# A nanobody against shikimate kinase

The target was shikimate kinase from Corynebacterium, and the binder was a nanobody of 119 residues. All structures and binding effects described here were computed rather than measured, and could be mistaken.

Target sequence: MSKPRIVLVGPPGAGKTTVGRRLASTLSLQFVDTDQLIEEQYGTACGEVFSSLGEEQFRVAERAQVKKALAGSGVVSVGGGAVTTEETRELFADHTVVWLDVSDEVGFSRTSAAGTRPVLEADDPQKHYAELLASRRDWYREVSTYHVGTDGKRPSALVAEILELISRD

Starting nanobody: QVKLEESGGGLVQAGRSLRLSCAASEHFSSLASIGWFRQAPGKERESVAVIYTEFNYISYADSVKGRFTISRDNAKKTLYLQMNSLKPEDTAVYYCAALSKEDWDTASWGQGTQVTVSS

Structure prediction before any mutation:
């Protein structure tokens, strides 16, 4: 019966794409990204799909792609917002789910196109990121088999840590 | 690594408008963020407007809110900055910058395009 070797969950900036591709390469498995599946389905970027469908319809489409990915094989990276839907959280049962965790400061810096110090904006995108992470953290914890903190760690160290954890299966 | 090329800068009178373009070598879906930054002579580089693609957020610097609009055309892989009601204080080199989802450490930067606003 086919199912993914590893499922990665976590917020934007936690390293799901970088770590997931390296895990897949190391294990000689395919890498599947549920946000990319949504983009392929609709022919445009996830942010635009979200804006045009609205959140409710986006989460329905997202749940369908998560379900499809979890019926496949490989290493699956799950979009950061997927855990907000209870029915989607239920799909993770009996899967090996690694939560890539990150502090709000580090996670935001990994999503910001800043090679230099940015000027602070009035609407404070870092505060917005922190609120998003806080609203989802209990759900990442709920669905995960393993918890891996990513602050201060290089992608190669994260890959090694995850491989050690899953070798116990 | 994404390659970025800005265009559309120039000399413009205060109160007028200008539109900057940034051609990207990759689809925006591969980016964690993309945006506009500027550096005036003798000043530090500052963010102007940024799209945070992974959490669907657009930020603007206070000094440009209501006057500048960031937008994109995903099919053309092009980012825009519409700059209305320009002021002499908007004079700067404007840069496009992006951060790939797959490259944790370093943003990609364009070469910059000069915008000069005369009174």
């Amino acid at each position: 019966m086919s199912k993914p070797r590893i499922v990665l969950v976590g917020p934007p900036g936690a390293g799901k794409t970088t770590v997931g591709r390296r895990l897949a390469s190391t294990l000689s498995l395919q890498f599947v990204d549920t946000d990319q599946l949504i983009e392929e389905q609709y022919g445009t970027a996830c942010g635009e799909v979200f804006s045009s469908l609205g959140e409710e319809q986006f989460r329905v489409a997202e749940r369908a792609q998560v379900k499809k990915a979890l019926a496949g094989s490989g290493v699956v990276s799950v979009g950061g917002g997927a855990v907000t839907t209870e029915e989607t959280r239920e799909l993770f049962a009996d899967h090996t789910v690694v939560w890539l965790d990150v502090s709000d400061e580090v996670g935001f810096s990994r999503t910001s196109a800043a090679g230099t110090r940015p000027v602070l904006e009035a609407d404070d995108p870092q505060k917005h990121y922190a609120e998003l992470l806080a609203s989802r953290r209990d759900w990442y914890r709920e669905v995960s088999t393993y918890h891996v903190g990513t602050d201060g760690k290089r992608p190669s160290a994260l890959v090694a840590e995850i491989l050690e954890l899953i070798s116990r299966d | 690594q994404v390659k970025l090329e800005e265009s559309g800068g120039g000399l413009v009178q205060a109160g007028r408008s200008l539109r900057l373009s940034c051609a990207a070598s990759e689809h925006f879906s591969s980016l964690a963020s993309i945006g506009w930054f500027r550096q005036a002579p003798g000043k530090e580089r500052e963010s102007v407007a940024v799209i945070y693609t992974e959490f669907n957020y657009i930020s603007y610097a206070d000094s440009v809110k209501g006057r500048f609009t960031i937008s994109r055309d995903n099919a053309k892989k092009t980012l825009y900055l519409q700059m209305n009601s320009l002021k002499p204080e908007d004079t700067a080199v404007y840069y496009c910058a992006a951060l790939s989802k797959e490259d944790w450490d370093t943003a990609s930067w364009g070469q910059g395009t000069q915008v000069t606003v005369s009174s």

Residues are numbered sequentially along each chain, not by an antibody scheme. In the starting model, the binder's CDR2 lay against the target's P12, F108 and the helix bearing P125, H128, Y129 and L132. CDR1 hydrogen-bonded to the target backbone at T111 and A113, while CDR3 reached from that stretch to G15, T18, R21 and P155. In the binder's framework, R72 formed a salt bridge with the target's E48.

## W104→N

The binder's W104, in CDR3, packed against the target's G15, R110, P155 and L158. W104→N was predicted to weaken binding to the target. The mutant could not be placed with confidence. A small polar amide probably could not replace a broad indole on this largely nonpolar patch, and the starting design was kept.

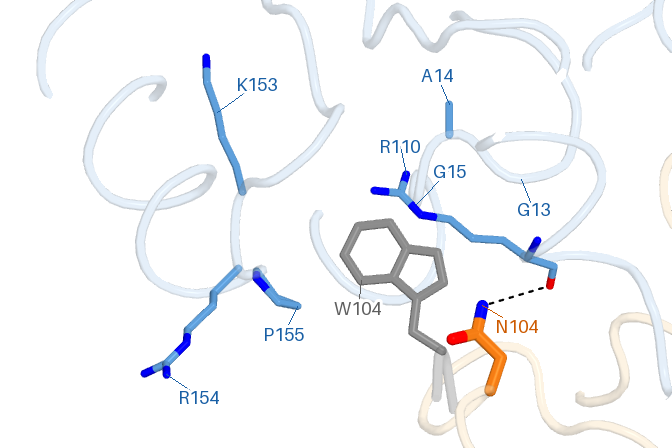
Close-up of W104→N near the target's G15, R110 and P155, with the old side chain gray, the new one orange and target residues blue. These views use one predicted model apiece and draw its polar contacts as dashes; a bond that most other predictions lack is treated as absent in the text.

## F55→W and E102→N

In CDR2, F55 rested on the target's F108, H128, Y129 and L132. In CDR3, E102 touched T17, hydrogen-bonded through its backbone to T18 and formed a salt bridge with R21. The double mutant was expected to bind more avidly than the starting design, and became the best design so far.

W55 retained the packing on F108, Y129 and L132, extended it to P12 and T111, and hydrogen-bonded to H128. N102 kept only a hydrogen bond to R21. The larger ring, with its NH donor, plausibly suited this hydrophobic pocket and its polar edge, although neither mutation was tested alone.

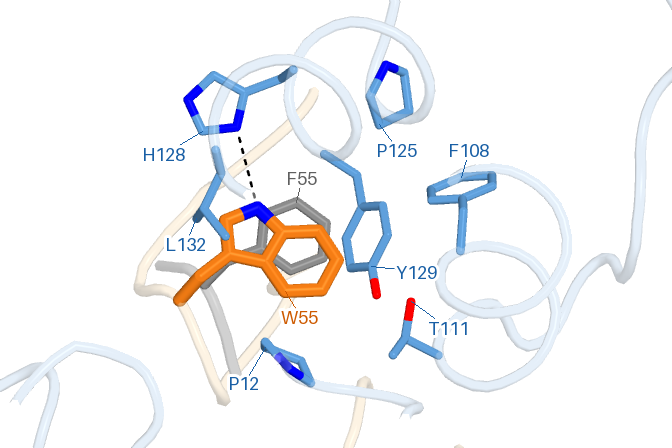
Close-up of F55→W among the target's P12, F108, T111, H128, Y129 and L132.

## Y52→R and D103→L

Y52 of CDR2 packed on the target's F108, S112 and P125. D103 of CDR3 lay against G13 and R110 and made hydrogen bonds with G15 and T18. Carrying Y52→R and D103→L, the binder was predicted to bind far worse than the best design so far.

No reliable pose emerged, and the pair was dropped. Arginine brought a charge to a mostly nonpolar surface, while leucine had no side-chain acceptor for the backbone of G15. Either could have contributed.

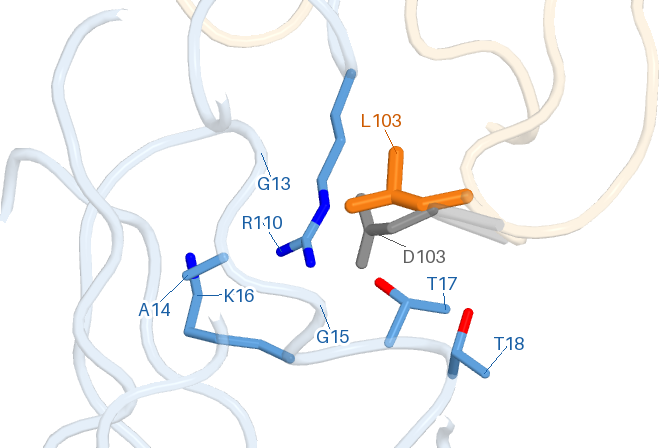
Close-up of D103→L beside the target's G13, G15, T18 and R110.

## S33→A and Y57→H

S33 of CDR1 hydrogen-bonded to the backbone of the target's T111, and Y57 of CDR2 lay on P125 and H128. Together, S33→A and Y57→H sharply weakened predicted binding and were discarded.

The binder's position became uncertain. Alanine lacked the hydroxyl needed for the hydrogen bond, and histidine offered the proline a smaller, more polar ring, but the two effects could not be separated.

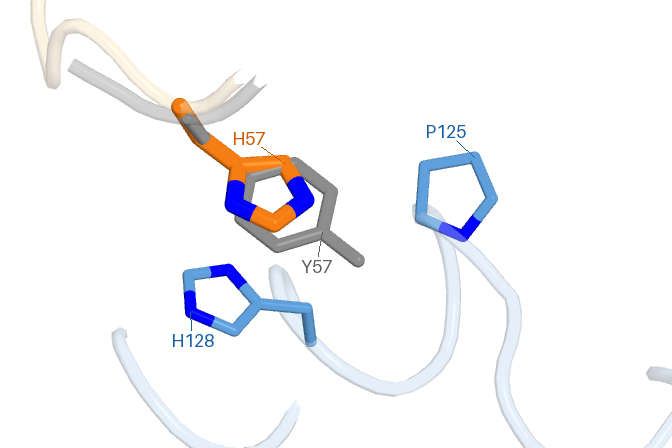
Close-up of Y57→H by the target's P125 and H128, with the variant laid onto the earlier design's pose.

## Y57→S and L99→Y

Here the binder's Y57, on the target's P125 and H128, was changed along with L99, a CDR3 residue packed against T111 and S112. The mutant was expected to bind far less avidly than the best design so far.

Modelling gave no dependable complex, and neither mutation was kept. Serine may have left P125 uncovered, and tyrosine may have been too bulky for the space that leucine occupied.

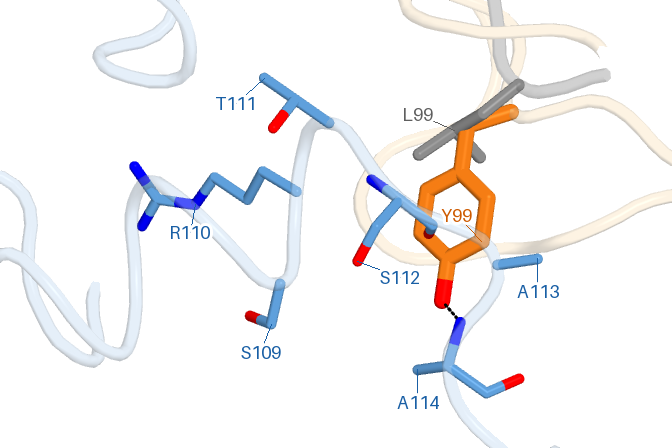
Close-up of L99→Y against the target's R110, T111, S112 and A113.

## N102→T and D103→E

These neighbors in CDR3 both made polar contacts, N102 with the target's R21 and D103 with G15 and T18. With both replaced, the binder was predicted to bind about as well as the best design so far, which was retained.

T102 only grazed T18 and R21, and E103 held no lasting contact. Elsewhere, the binder's Y57 and the backbone of Y60 gained hydrogen bonds to the target's D123. The backbone of K101 also bonded to T18, while W104 lost its packing there. Either the gains offset the losses, or the contacts at 102 and 103 had been worth little.

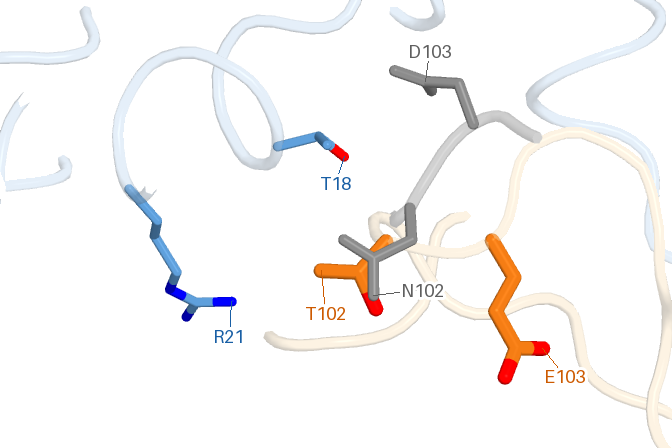
Close-up of N102→T and D103→E near the target's T18 and R21, with the old binder laid onto the new pose.

## K101→Y and W104→I

In CDR3, K101 touched the target's T17, and W104 spanned G15, T18, R110, P155 and L158. The two mutations were predicted to weaken binding greatly, and were set aside.

No convincing arrangement was found. Isoleucine is hydrophobic but compact and branched, so it may have failed to cover what the flat indole had covered. The tyrosine's share of the loss remained unknown.

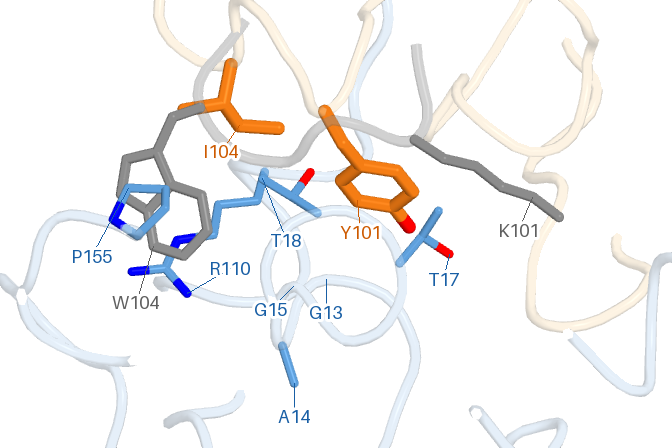
Close-up of K101→Y and W104→I near the target's G15, T17, T18, R110 and P155.

## Y57→Q and W104→M

This design replaced two of the binder's aromatic residues, Y57 on the target's P125 and H128, and W104 between G15 and P155. The mutant was expected to bind much less avidly than the best design so far, and was not pursued.

It had no well-defined pose. Glutamine and methionine are fairly long but flexible, and neither presents a rigid face to a proline. The result fitted a need for rings at these positions without showing which mattered more.

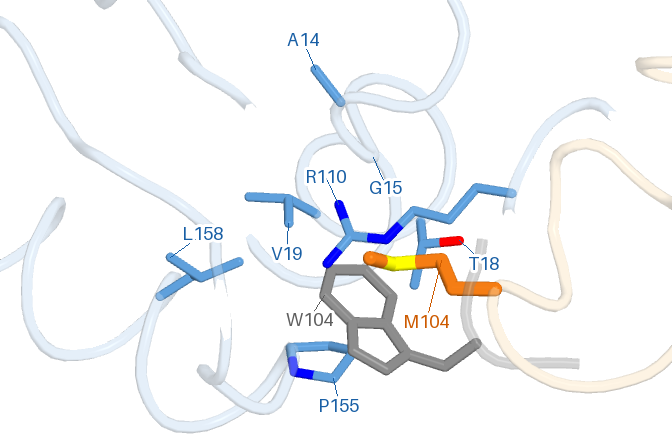
Close-up of W104→M among the target's G15, T18, R110, P155 and L158.

## Y57→H and A107→L

Histidine again replaced the binder's Y57 over P125 and H128, now with a mutation at A107, which touched the target's A113 from CDR3. Carrying both, the binder was predicted to bind far worse than the best design so far, and the pair was abandoned.

Its placement was again doubtful. Leucine may have crowded A113, but every design lacking Y57 had fared badly, whatever the accompanying mutation. That pattern suggested, without isolating it, a role for the tyrosine.

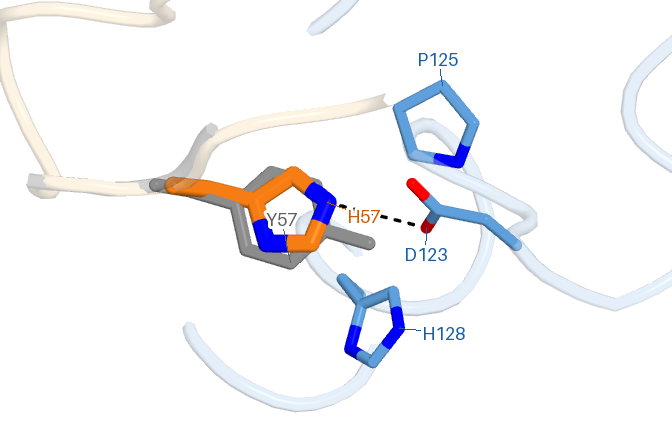
Close-up of Y57→H near the target's D123, P125 and H128.

## A32→Y and N102→S

A32 of CDR1 lightly brushed the target's T111, and N102 of CDR3 hydrogen-bonded to R21. A32→Y with N102→S weakened binding in the prediction and was not carried forward.

The complex could not be modelled reliably. Since threonine had been tolerated at 102 in another pairing, the likelier cause was a large ring at 32 with too little room beside T111.

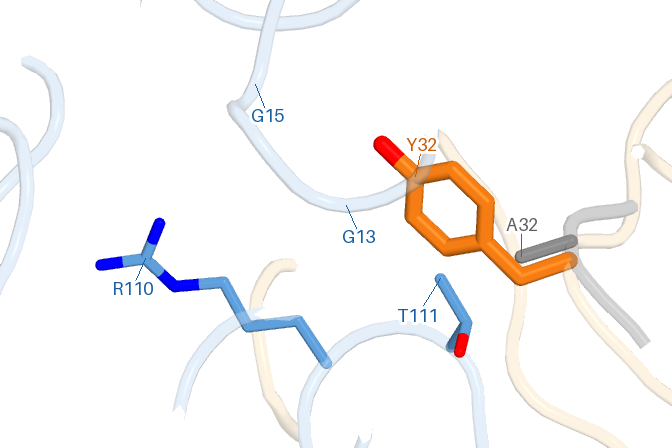
Close-up of A32→Y near the target's G13, G15, R110 and T111.

## D103→N

The binder's D103 packed on the target's G13 and R110, hydrogen-bonded to the backbone of G15, and used its own backbone to bond to T18. The D103→N mutant was expected to bind more avidly than the best design so far, and took its place.

N103 made only glancing contact with T18, so the contacts did not explain the gain. The mutation removed a charge with little change in shape, and the result suggested that the aspartate's interactions had been dispensable.

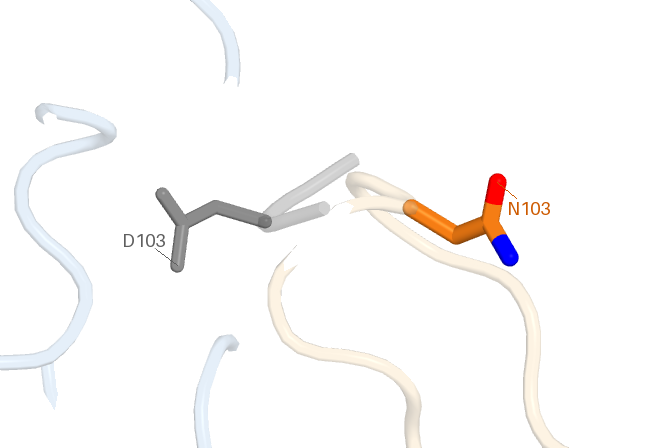
Close-up of D103→N, with the old binder laid onto the new pose and no target residue near enough to be drawn.

## E54→S

E54 of CDR2 packed against the target's P12. Carrying E54→S, the binder was predicted to bind worse than the best design so far, so glutamate stayed.

S54 scarcely reached P12 and T111. The adjacent W55 lost its hydrogen bond to the target's H128 and packed on H128 and P125 instead, while the backbone of the binder's K101 gained a bond to T18. The longer glutamate may have both covered P12 and helped to hold W55 in position.

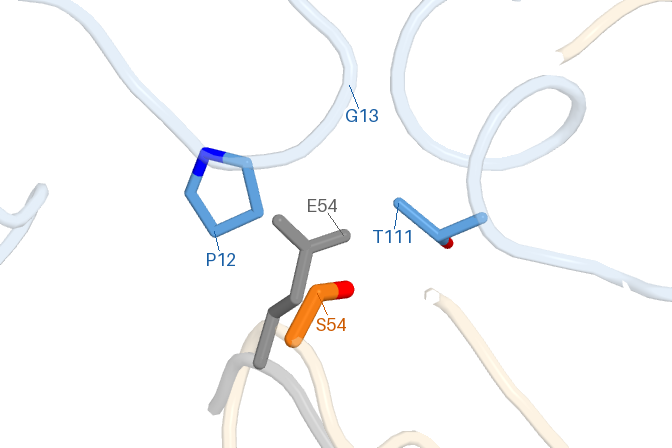
Close-up of E54→S beside the target's P12, G13 and T111.

## S100→R and T106→D

Neither S100 nor T106, both in CDR3, had a persistent contact with the target. S100→R with T106→D was predicted to strengthen binding, and this became the best design so far.

R100 also stayed clear of the target, but D106 packed on T116 and hydrogen-bonded to both its side chain and its backbone. The binder's S33 gained packing on A113, and framework residues F37 and E44 met V119 and L120. Its Y52 and A107 lost their packing on S112 and A113, respectively. The carboxylate, a good hydrogen-bond acceptor, may have secured this target loop against the framework, although an indirect contribution from R100 could not be excluded.

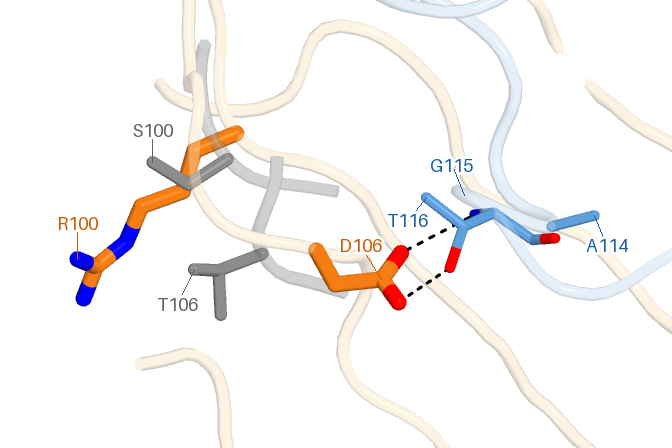
Close-up of S100→R and T106→D with the target's A114, G115 and T116.

## L99→E and A107→R

Within CDR3, L99 packed on the target's T111 and S112, and A107 skimmed A113, A114 and G115. The mutant was expected to bind far less avidly than the best design so far, and was rejected.

No trustworthy pose remained. Both mutations put charges against small, uncharged target residues, where shedding water would probably have been costly. Arginine also added considerable bulk.

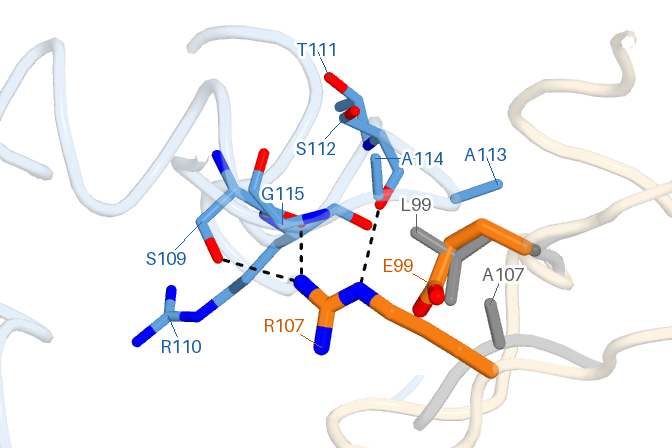
Close-up of L99→E and A107→R along the target's T111, S112, A113, A114 and G115.

## L99→F and N102→F

The binder's L99 sat on the target's T111 and S112, while N102 by now made only faint contact with T18. With phenylalanine at both positions, the binder was predicted to bind far worse than the best design so far, and neither was adopted.

The model did not settle on a clear binding mode. The ring at 102 may have been ill suited to polar surroundings. At 99, tyrosine, glutamate and phenylalanine had all accompanied large losses, consistent with a snug site for an aliphatic side chain, although each had come with a second mutation.

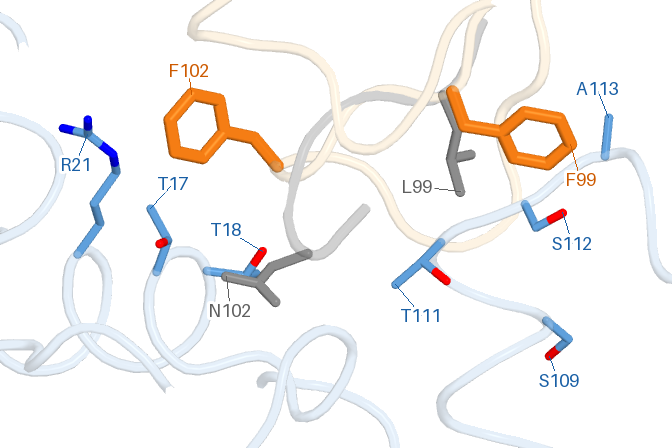
Close-up of L99→F and N102→F near the target's T18, R21, T111 and S112.

## The final design

The best design overall carried F55→W, S100→R, E102→N, D103→N and T106→D. It was predicted to bind far better than the starting design, and its interface was modelled with confidence.

Final nanobody: QVKLEESGGGLVQAGRSLRLSCAASEHFSSLASIGWFRQAPGKERESVAVIYTEWNYISYADSVKGRFTISRDNAKKTLYLQMNSLKPEDTAVYYCAALRKNNWDDASWGQGTQVTVSS

The binder's framework took a substantial part, with F37, E44, R45, E46, S47 and W109 lying along the target loop from A113 to L120. R45 and S47 made backbone hydrogen bonds with L120, although R45 also sat near the like-charged R117 of the target.

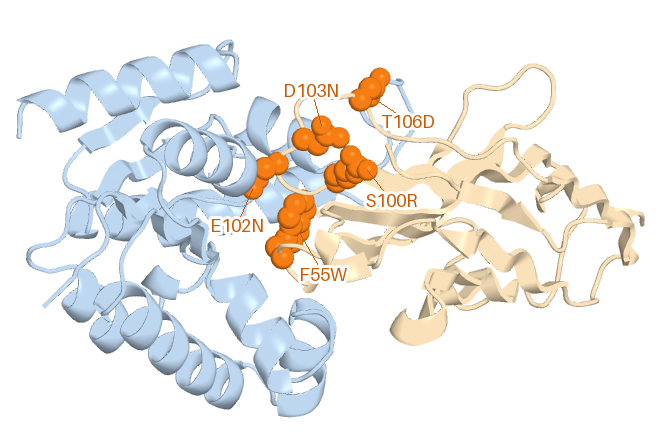
The whole final complex, with the target pale blue, the binder pale orange and the side chains that differ from the start as orange spheres.

## What the target wants from a binder

The predictions favored large aromatic side chains on two patches: the binder's W104 against the target's G15, R110, P155 and L158, and W55 in the pocket around F108 and Y129, flanked by Y52 and Y57 on P125. They also favored a long side chain such as glutamate at 54 over P12, leucine at 99 against T111 and S112, and hydrogen-bonding groups at 33 and 106 for the target's T111 to T116 stretch. The bridge from the binder's R72 to the target's E48 was present at both start and finish, but was never tested. Neutral asparagines served at 102 and 103, where direct contacts appeared to matter little.

The predictions argued against shrinking the side chains at 54 and 104. With less certainty, because the mutations came in pairs, they also disfavored replacing Y52, Y57 or S33, adding bulk at 32 or 107, placing a ring or a charge at 99, and putting hydrophobic residues at 102 or 103.